The target is a GST N-terminal domain-containing protein from Pseudomonadota.

Target sequence: MSAQARIPVYLKRTCPYCLKLRIFLTEAGIADRFDFTVFSEGDDTHKALRARMEQAGQKPSFPAAELEPGRLATGSDDLISHFAREAGVDPSSLPLLNYYIQGVFPRHVEMHQELKKLKGA

Starting nanobody, numbered sequentially along the chain: QVQLQESGGGLVQAGGSLRLSCAASGRTISNAIVGWFRKAPGKEREFVAAISLAINIAYYADSVKGRFAFSRDNAKNTVYLQMNSLKPEDTAVYYCVADPNSDGYYGDEDNYAYWGQGTQVTVSS

Backbone model:
């Protein structure tokens, strides 16, 4: 069995939580351990991943990583914490990650939530 | 089920310091997001600060940045908010909030499932 098999990671192109994970993995110097699949909202890859998660009794959520064969782990902060521990990296020490999550990330999420409220009204 | 208990509020002179505590019971909150909102008379409740315990990264409202700081004691399942250089404008009831899975905007009070009963902070001139 190969000790160098890359971990599958699934990212939605427009998702700010997905970018948060990718920034972390890149800045921590471990991006080459992963096989990134970037998909667009509603494309065939997105549909297949949603079906796979629903069949496993999971609510579809991204980013996702295949930490165990056939099972997708989710939760961007949980994934960052998991890989940070393995790599011996403190996420709070990473300047690019902190630049993103202190400014652009929360503004993007806020605007998205406000848009959802307006569409639901 | 998580219960949150605030402590450390009180009366302090402007320029002084207080340390708020938020102790959780029921479940371990080691990977939760934990935060503080405050309500002053005549104002809407507003975000003060939050920390993602999973990645140990804190977020602060602009009005408190540089003056307030988080710390934690995992053994006691407790987070602390050190409040320095207090101003009369910081006078409010401070509510500890938590969510075990916070994938929403940490400044949105609707993203928090658990709320404490509040602790009064009064800053006199």
């Amino acid at each position: 069995m190969s000790a160098q098999a890359r971990i599958p990671v699934y990212l939605k192109r427009t998702c700010p939580y997905c970018l948060k994970l990718r920034i972390f993995l890149t800045e921590a110097g471990i991006a080459d351990r992963f096989d990134f699949t970037v998909f667009s909202e509603g494309d065939d890859t997105h549909k297949a991943l949603r079906a796979r998660m629903e069949q496993a009794g999971q609510k579809p959520s991204f980013p996702a990583a295949e930490l165990e064969p056939g099972r997708l782990a989710t939760g961007s902060d949980d994934l960052i914490s998991h890989f940070a521990r393995e790599a011996g990296v403190d996420p709070s020490s990473l300047p690019l990650l902190n630049y993103y999550i202190q400014g652009v990330f929360p503004r993007h999420v806020e605007m998205h939530q406000e848009l959802k409220k307006l569409k639901g009204a | 089920q998580v219960q949150l208990q605030e402590s450390g509020g009180g009366l302090v002179q402007a320029g002084g310091s207080l340390r708020l505590s938020c102790a959780a019971s029921g479940r371990t909150i080691s990977n939760a997001i934990v935060g503080w909102f405050r309500k002053a008379p005549g104002k809407e409740r507003e975000f003060v600060a939050a920390i993602s315990l999973a990645i140990n990264i804190a977020y602060y409202a602009d009005s408190v940045k540089g003056r307030f700081a988080f710390s934690r004691d995992n053994a006691k399942n407790t987070v602390y908010l050190q409040m320095n250089s207090l101003k009369p404008e910081d006078t409010a009831v401070y509510y500890c909030v938590a969510d075990p899975n916070s994938d929403g905007y940490y400044g949105d009070e609707d993203n928090y499932a658990y709320w404490g009963q509040g602790t009064q902070v009064t800053v006199s001139s």

All structures and outcomes here are computed, so each shift in binding is a prediction and has not been measured.

G104E, in the binder's CDR3, is predicted to diminish binding. The glycine only grazes target Y17, and glutamate does no more, while binder I57 loses its packing on target P91 and binder Y105 on target P106. The added charge finds no partner and may unsettle the loop.

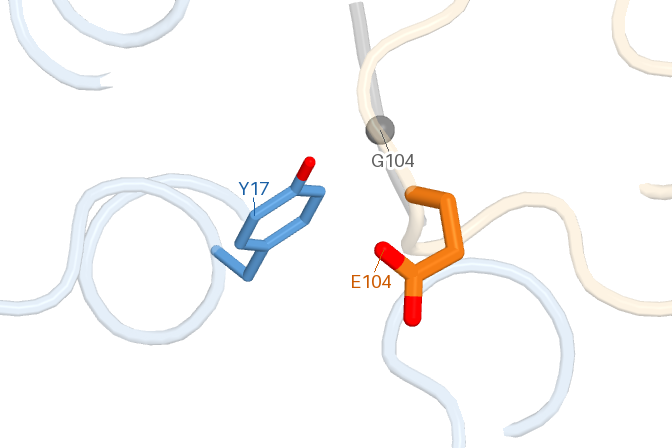
G104E beside target Y17, with the old side chain in gray, the new one in orange and target residues in blue. The close-ups each come from a single predicted structure, whose polar contacts are dashed; the discussion ignores those that don't recur across predictions.

With I55N, in CDR2, the modelled interface deteriorates sharply. The parent's isoleucine packs against target D77, I80 and P91, whereas the mutant cannot be placed on the target with confidence. A polar amide is probably a poor substitute against the nonpolar surfaces of I80 and P91.

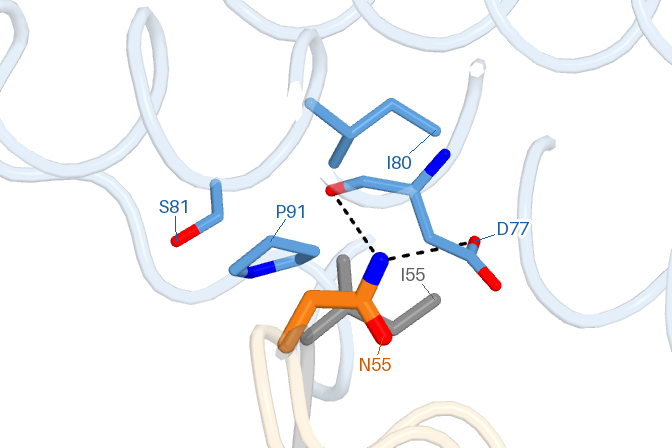
I55N with target D77, I80, S81 and P91.

The neighboring change A54Q ranks lower than the parent. Alanine packs on target D77, and its backbone hydrogen-bonds to target S81. Glutamine keeps the D77 contact and reaches target D78 with packing and a hydrogen bond, but the S81 bond disappears. A small residue that lets the backbone approach the helix seems more useful than the extra reach.

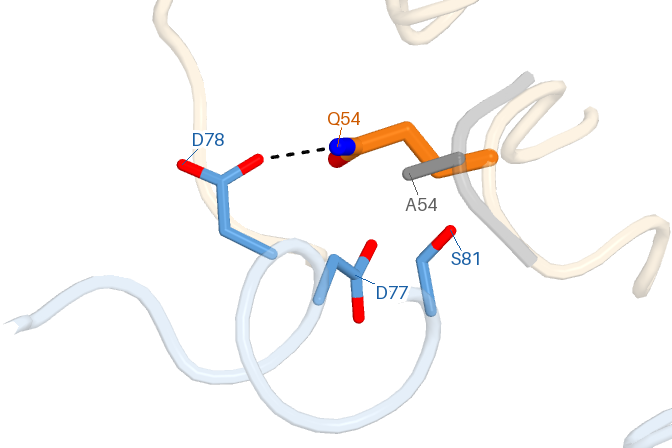
A54Q with target D77, D78 and S81.

Predicted affinity falls with I55M. Methionine still packs on target D77 and I80 but misses P91, and in CDR3 the backbone hydrogen bond to target Y17 passes from D103 to Y105. Hydrophobicity alone appears insufficient at position 55, where the flexible, unbranched chain may fit less snugly than isoleucine.

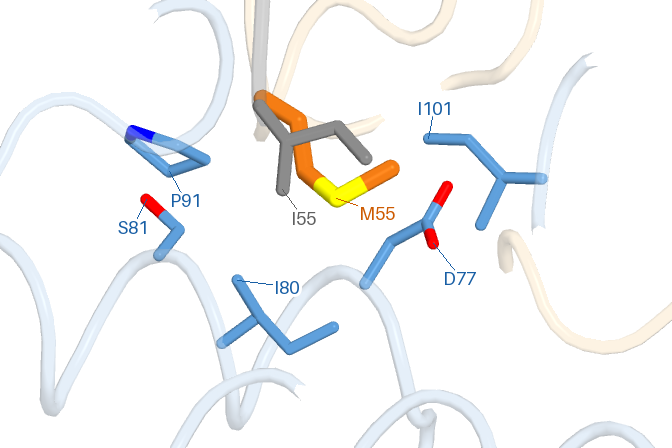
I55M with target D77, I80, S81, P91 and I101.

I57L, also in CDR2, is a poorer predicted binder. Isoleucine spans target P91, S92 and I101, and leucine retains only S92 and I101. Binder Y59 gains packing on target F105, but binder D103 trades target Y17 for the G75 backbone and binder Y105 leaves target P106. The two side chains are isomers, which suggests that the position of the branch matters.

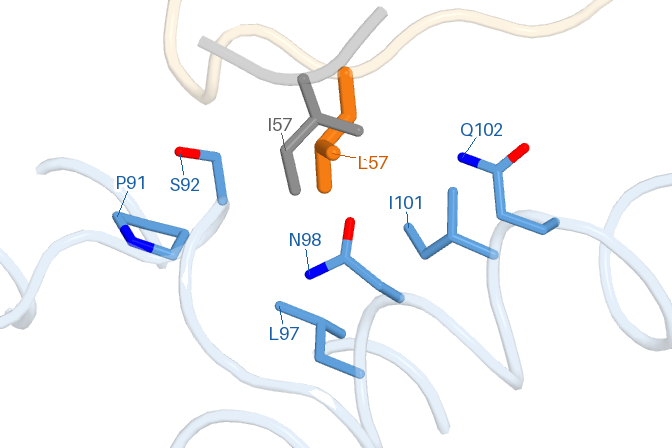
I57L with target P91, S92, I101 and nearby residues.

The I55V mutant ranks lower. Valine touches the same target residues as isoleucine, D77, I80 and P91, and binder D103 gains a salt bridge to target K20, although binder Y105 loses its packing on target P106. Being a carbon shorter, valine may fill the site less completely.

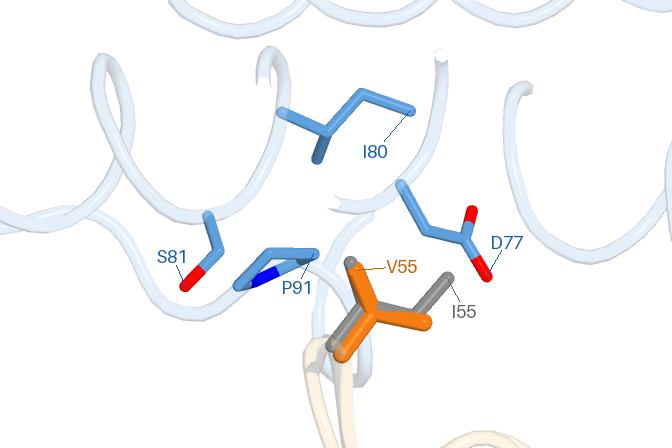
I55V with target D77, I80, S81 and P91.

D99E, in CDR3, is predicted to boost binding, and this mutant becomes the parent. Neither acid makes steady contact with the target. Elsewhere, binder S102 gains a hydrogen bond to target D78, while binder D103 and Y106 stop packing on target Y17 and P106, respectively. The effect is presumably indirect, with the longer side chain altering how the loop sits.

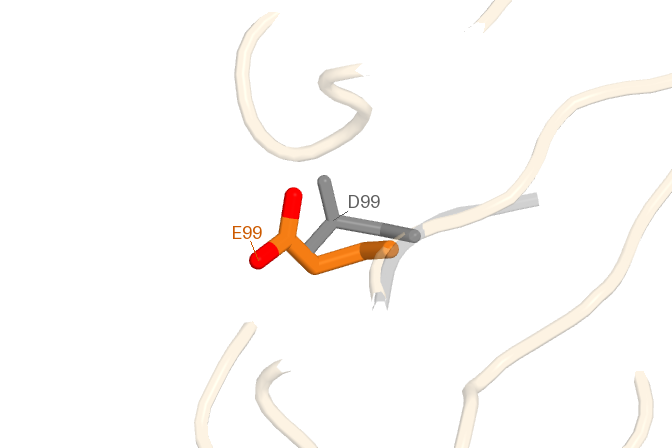
D99E, with no target residue near enough to draw.

On this new parent, predicted affinity falls with the CDR3 change N101D. Neither residue engages the target steadily. Binder D103 and Y106 recover their packing, but hydrogen bonds are lost between binder S102 and target D78 and between binder Y105 and target E110. Added negative charge may be unwelcome in a loop that binds at these acidic residues.

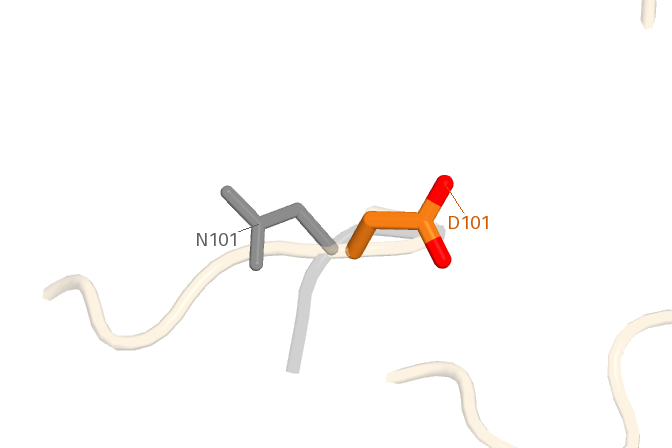
N101D, which has no target residue within drawing range.

N56G, in CDR2, ranks far lower. Asparagine merely brushes target S92, and glycine has no lasting contact, yet CDR3 again loses its hydrogen bonds to target D78 and E110. The local contacts do not explain so large an effect. Glycine may loosen the backbone that positions the flanking I55 and I57.

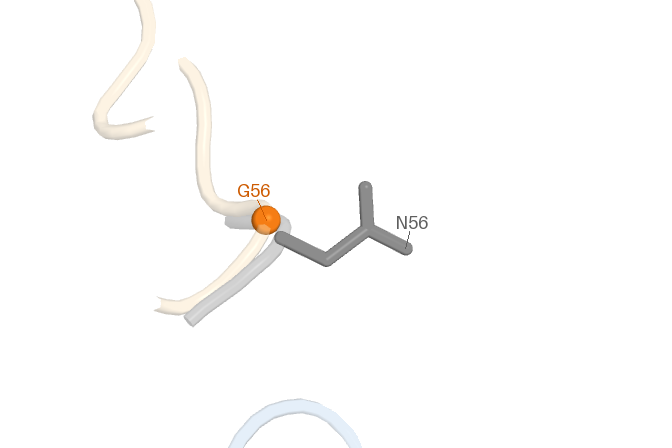
N56G, shown without target residues because none is close.

The modelled interface deteriorates with I57W. Tryptophan packs on target I101 and Q102, giving up the P91 and S92 contacts of isoleucine, and the binder shifts its pose. Despite new contacts with target F105 and Y17, binder I55 leaves target P91, and the hydrogen bonds from the binder's A58 backbone to target Q102 and from its S102 to target D78 break. The indole is probably too bulky for this site.

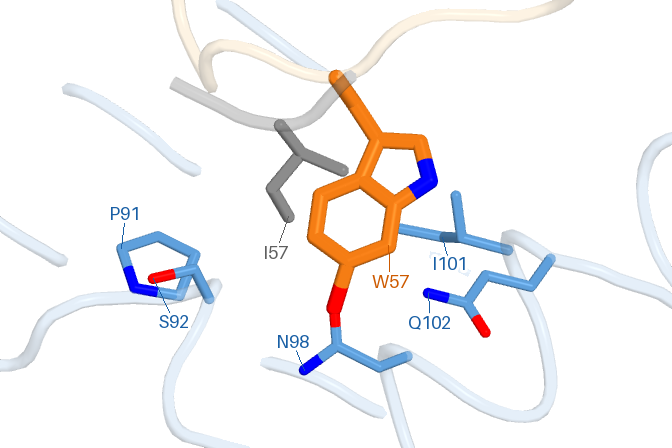
I57W with target P91, S92, N98, I101 and Q102.

Y105N, in CDR3, is predicted to diminish binding. The tyrosine lies against target P106, V109 and E110 and hydrogen-bonds to E110, whereas asparagine offers only a hydrogen bond to target Q113. Binder S102 picks up target D77, but both CDR2 isoleucines lose target P91. A small amide apparently cannot replace a ring that covers this helical surface.

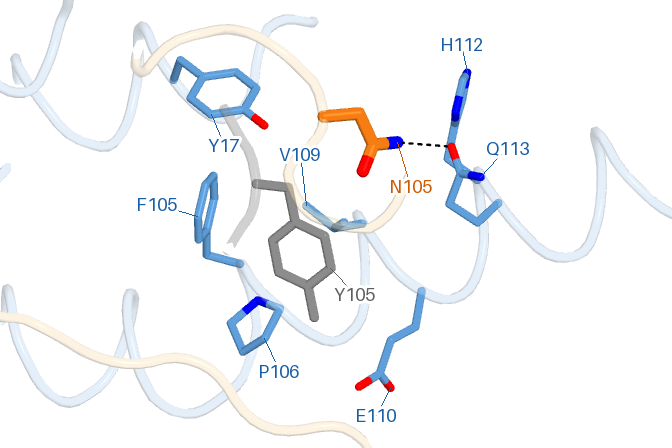
Y105N with target P106, V109, E110, Q113 and nearby residues.

S102N, in CDR3, leaves predicted affinity essentially unchanged and is not carried forward. Asparagine preserves the serine's hydrogen bond to target D78 and adds packing on target D77, while binder D103 loses its packing on target G75 and its hydrogen bonds to target S76. The gain and the losses plausibly cancel.

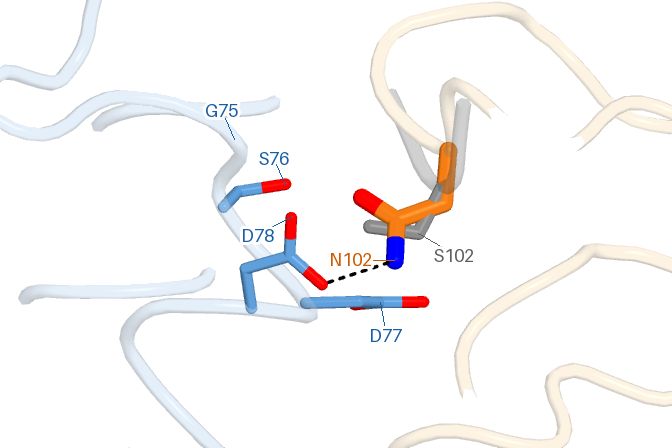
S102N with target G75, S76, D77 and D78.

The CDR3 mutant N111D is a much poorer predicted binder. Asparagine has no steady target contact, and aspartate only skims target Q113. Binder I57 adds packing on target L97 and N98, and binder Y59 exchanges target I101 for P106, but the CDR3 hydrogen bonds to target D78 and E110 are lost. As with N101D, an extra acid may disturb the loop.

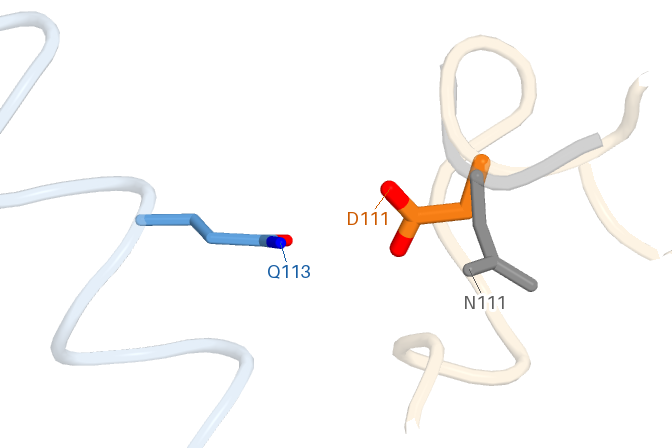
N111D beside target Q113.

With G104R the modelled interface improves, and this CDR3 change joins D99E in the parent. Where glycine grazed target Y17, arginine comes close to target K59, a pairing of like charges that does not explain the gain. The benefit may come from its neighbors: binder S102 exchanges its hydrogen bond to target D78 for packing on D77 and a bond to that residue's backbone, and binder D103 packs on Y17 again. Given the earlier result with glutamate, positive charge may also suit this acidic loop.

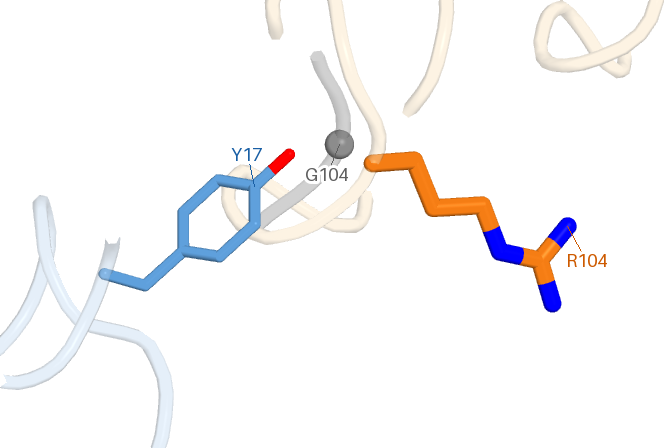
G104R beside target Y17.

Predicted affinity falls steeply with Y106R, also in CDR3. The tyrosine rests lightly on target I101, F105 and P106. Arginine instead forms a salt bridge with target D77, at the price of approaching the positively charged target K20. Binder Y59 loses target I101, and binder Y105 loses both its packing on target P106 and its hydrogen bond to target E110. The lightly engaged ring may therefore support the aromatic residues around it.

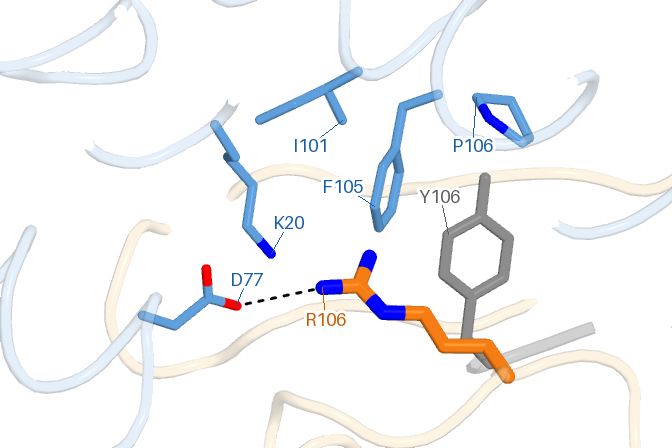
Y106R with target K20, D77, I101, F105 and P106.

Y105Q ranks far below the parent. In this parent the tyrosine packs on target F105, P106, V109 and E110, hydrogen-bonds to E110 and bonds to target Y17 through its backbone. Glutamine keeps the backbone bond and V109 and reaches target Q113, but abandons the rest, and binder Y59 loses target Q102. The longer amide seems no more able than asparagine to supply a broad packing face.

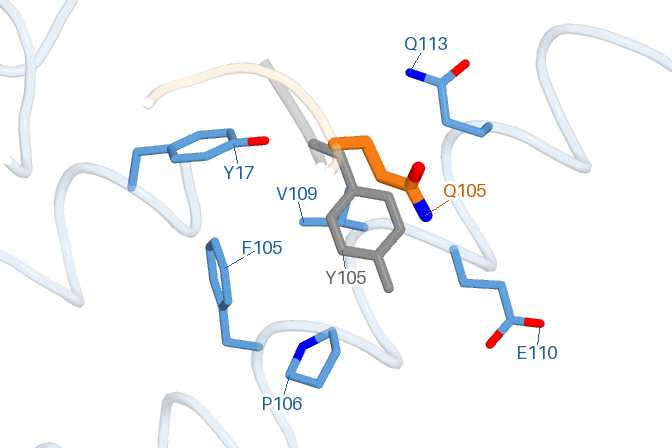
Y105Q with target Y17, F105, P106, V109, E110 and Q113.

Y105H is predicted to diminish binding greatly. Histidine hydrogen-bonds to target Y17 and packs on target V109, H112 and Q113, leaving the tyrosine's contacts with F105, P106 and E110. Binder Y59 and Y106 gain packing on target F105, and Y106 on P106, without making up the deficit. A smaller, more polar ring appears inadequate, and like both amides it misses P106 and E110.

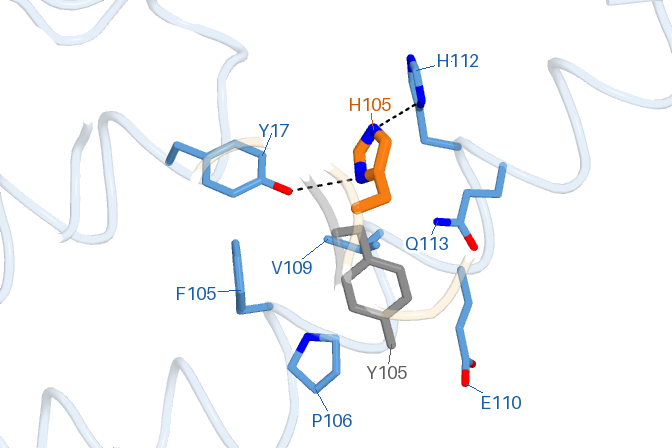
Y105H with target Y17, P106, V109, E110, H112 and nearby residues.

When N111D is made on the parent carrying G104R, the modelled interface again deteriorates severely. Here asparagine skims target Q113 and aspartate makes no steady contact. Binder R104 moves away from target K59, and binder I57 gains target L97, but the hydrogen bond from binder Y105 to target E110 breaks once more. The repeated loss suggests that an acid at 111 disturbs this anchor indirectly.

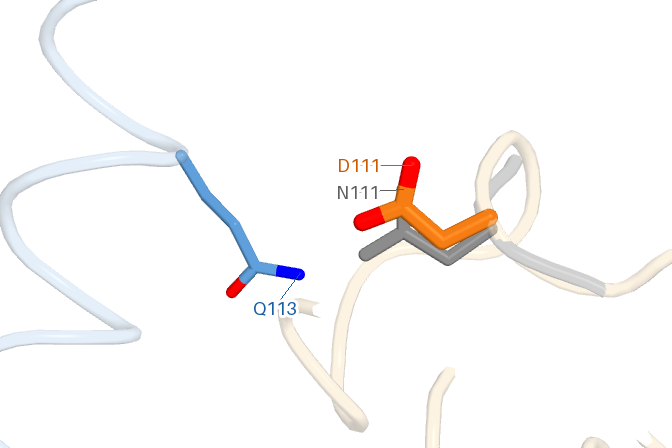
N111D, on the G104R parent, beside target Q113.

The best design carries D99E and G104R. It ranks far higher than the starting nanobody, and its interface is predicted with confidence.

Final sequence: QVQLQESGGGLVQAGGSLRLSCAASGRTISNAIVGWFRKAPGKEREFVAAISLAINIAYYADSVKGRFAFSRDNAKNTVYLQMNSLKPEDTAVYYCVAEPNSDRYYGDEDNYAYWGQGTQVTVSS

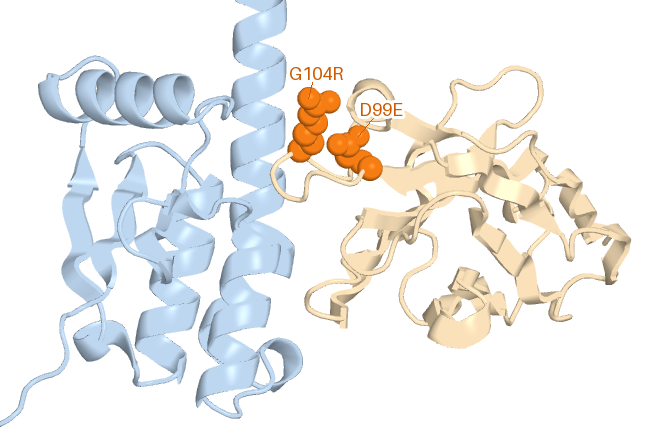
The final complex, with the target in pale blue, the binder in pale orange and the side chains changed by D99E and G104R as orange spheres.

On this target, the predictions favor a closely fitted, largely hydrophobic CDR2. Isoleucine is preferred at binder position 55, against target D77, I80, S81 and P91, and at 57, against target P91, S92 and I101. A small alanine at 54 goes with a backbone bond to target S81, and asparagine is preferred to glycine at 56. Binder S52, A58 and Y59, which were not varied, complete this patch at target D77, I101 and Q102.

In CDR3, the predictions favor tyrosine at 105, whose ring covers target F105, P106 and V109 and which hydrogen-bonds to target E110, with another tyrosine beside it at 106. Binder D103 holds target Y17, G75 and S76, and position 102 accepts a small polar residue, serine or asparagine, near target D77 and D78. Glutamate at 99 and arginine at 104 are favored, probably for their influence on the loop. The changes to avoid are new acids at 101, 104 or 111, reshaping either isoleucine, and trading the tyrosines for polar or charged side chains, even when these bring a new hydrogen bond or salt bridge.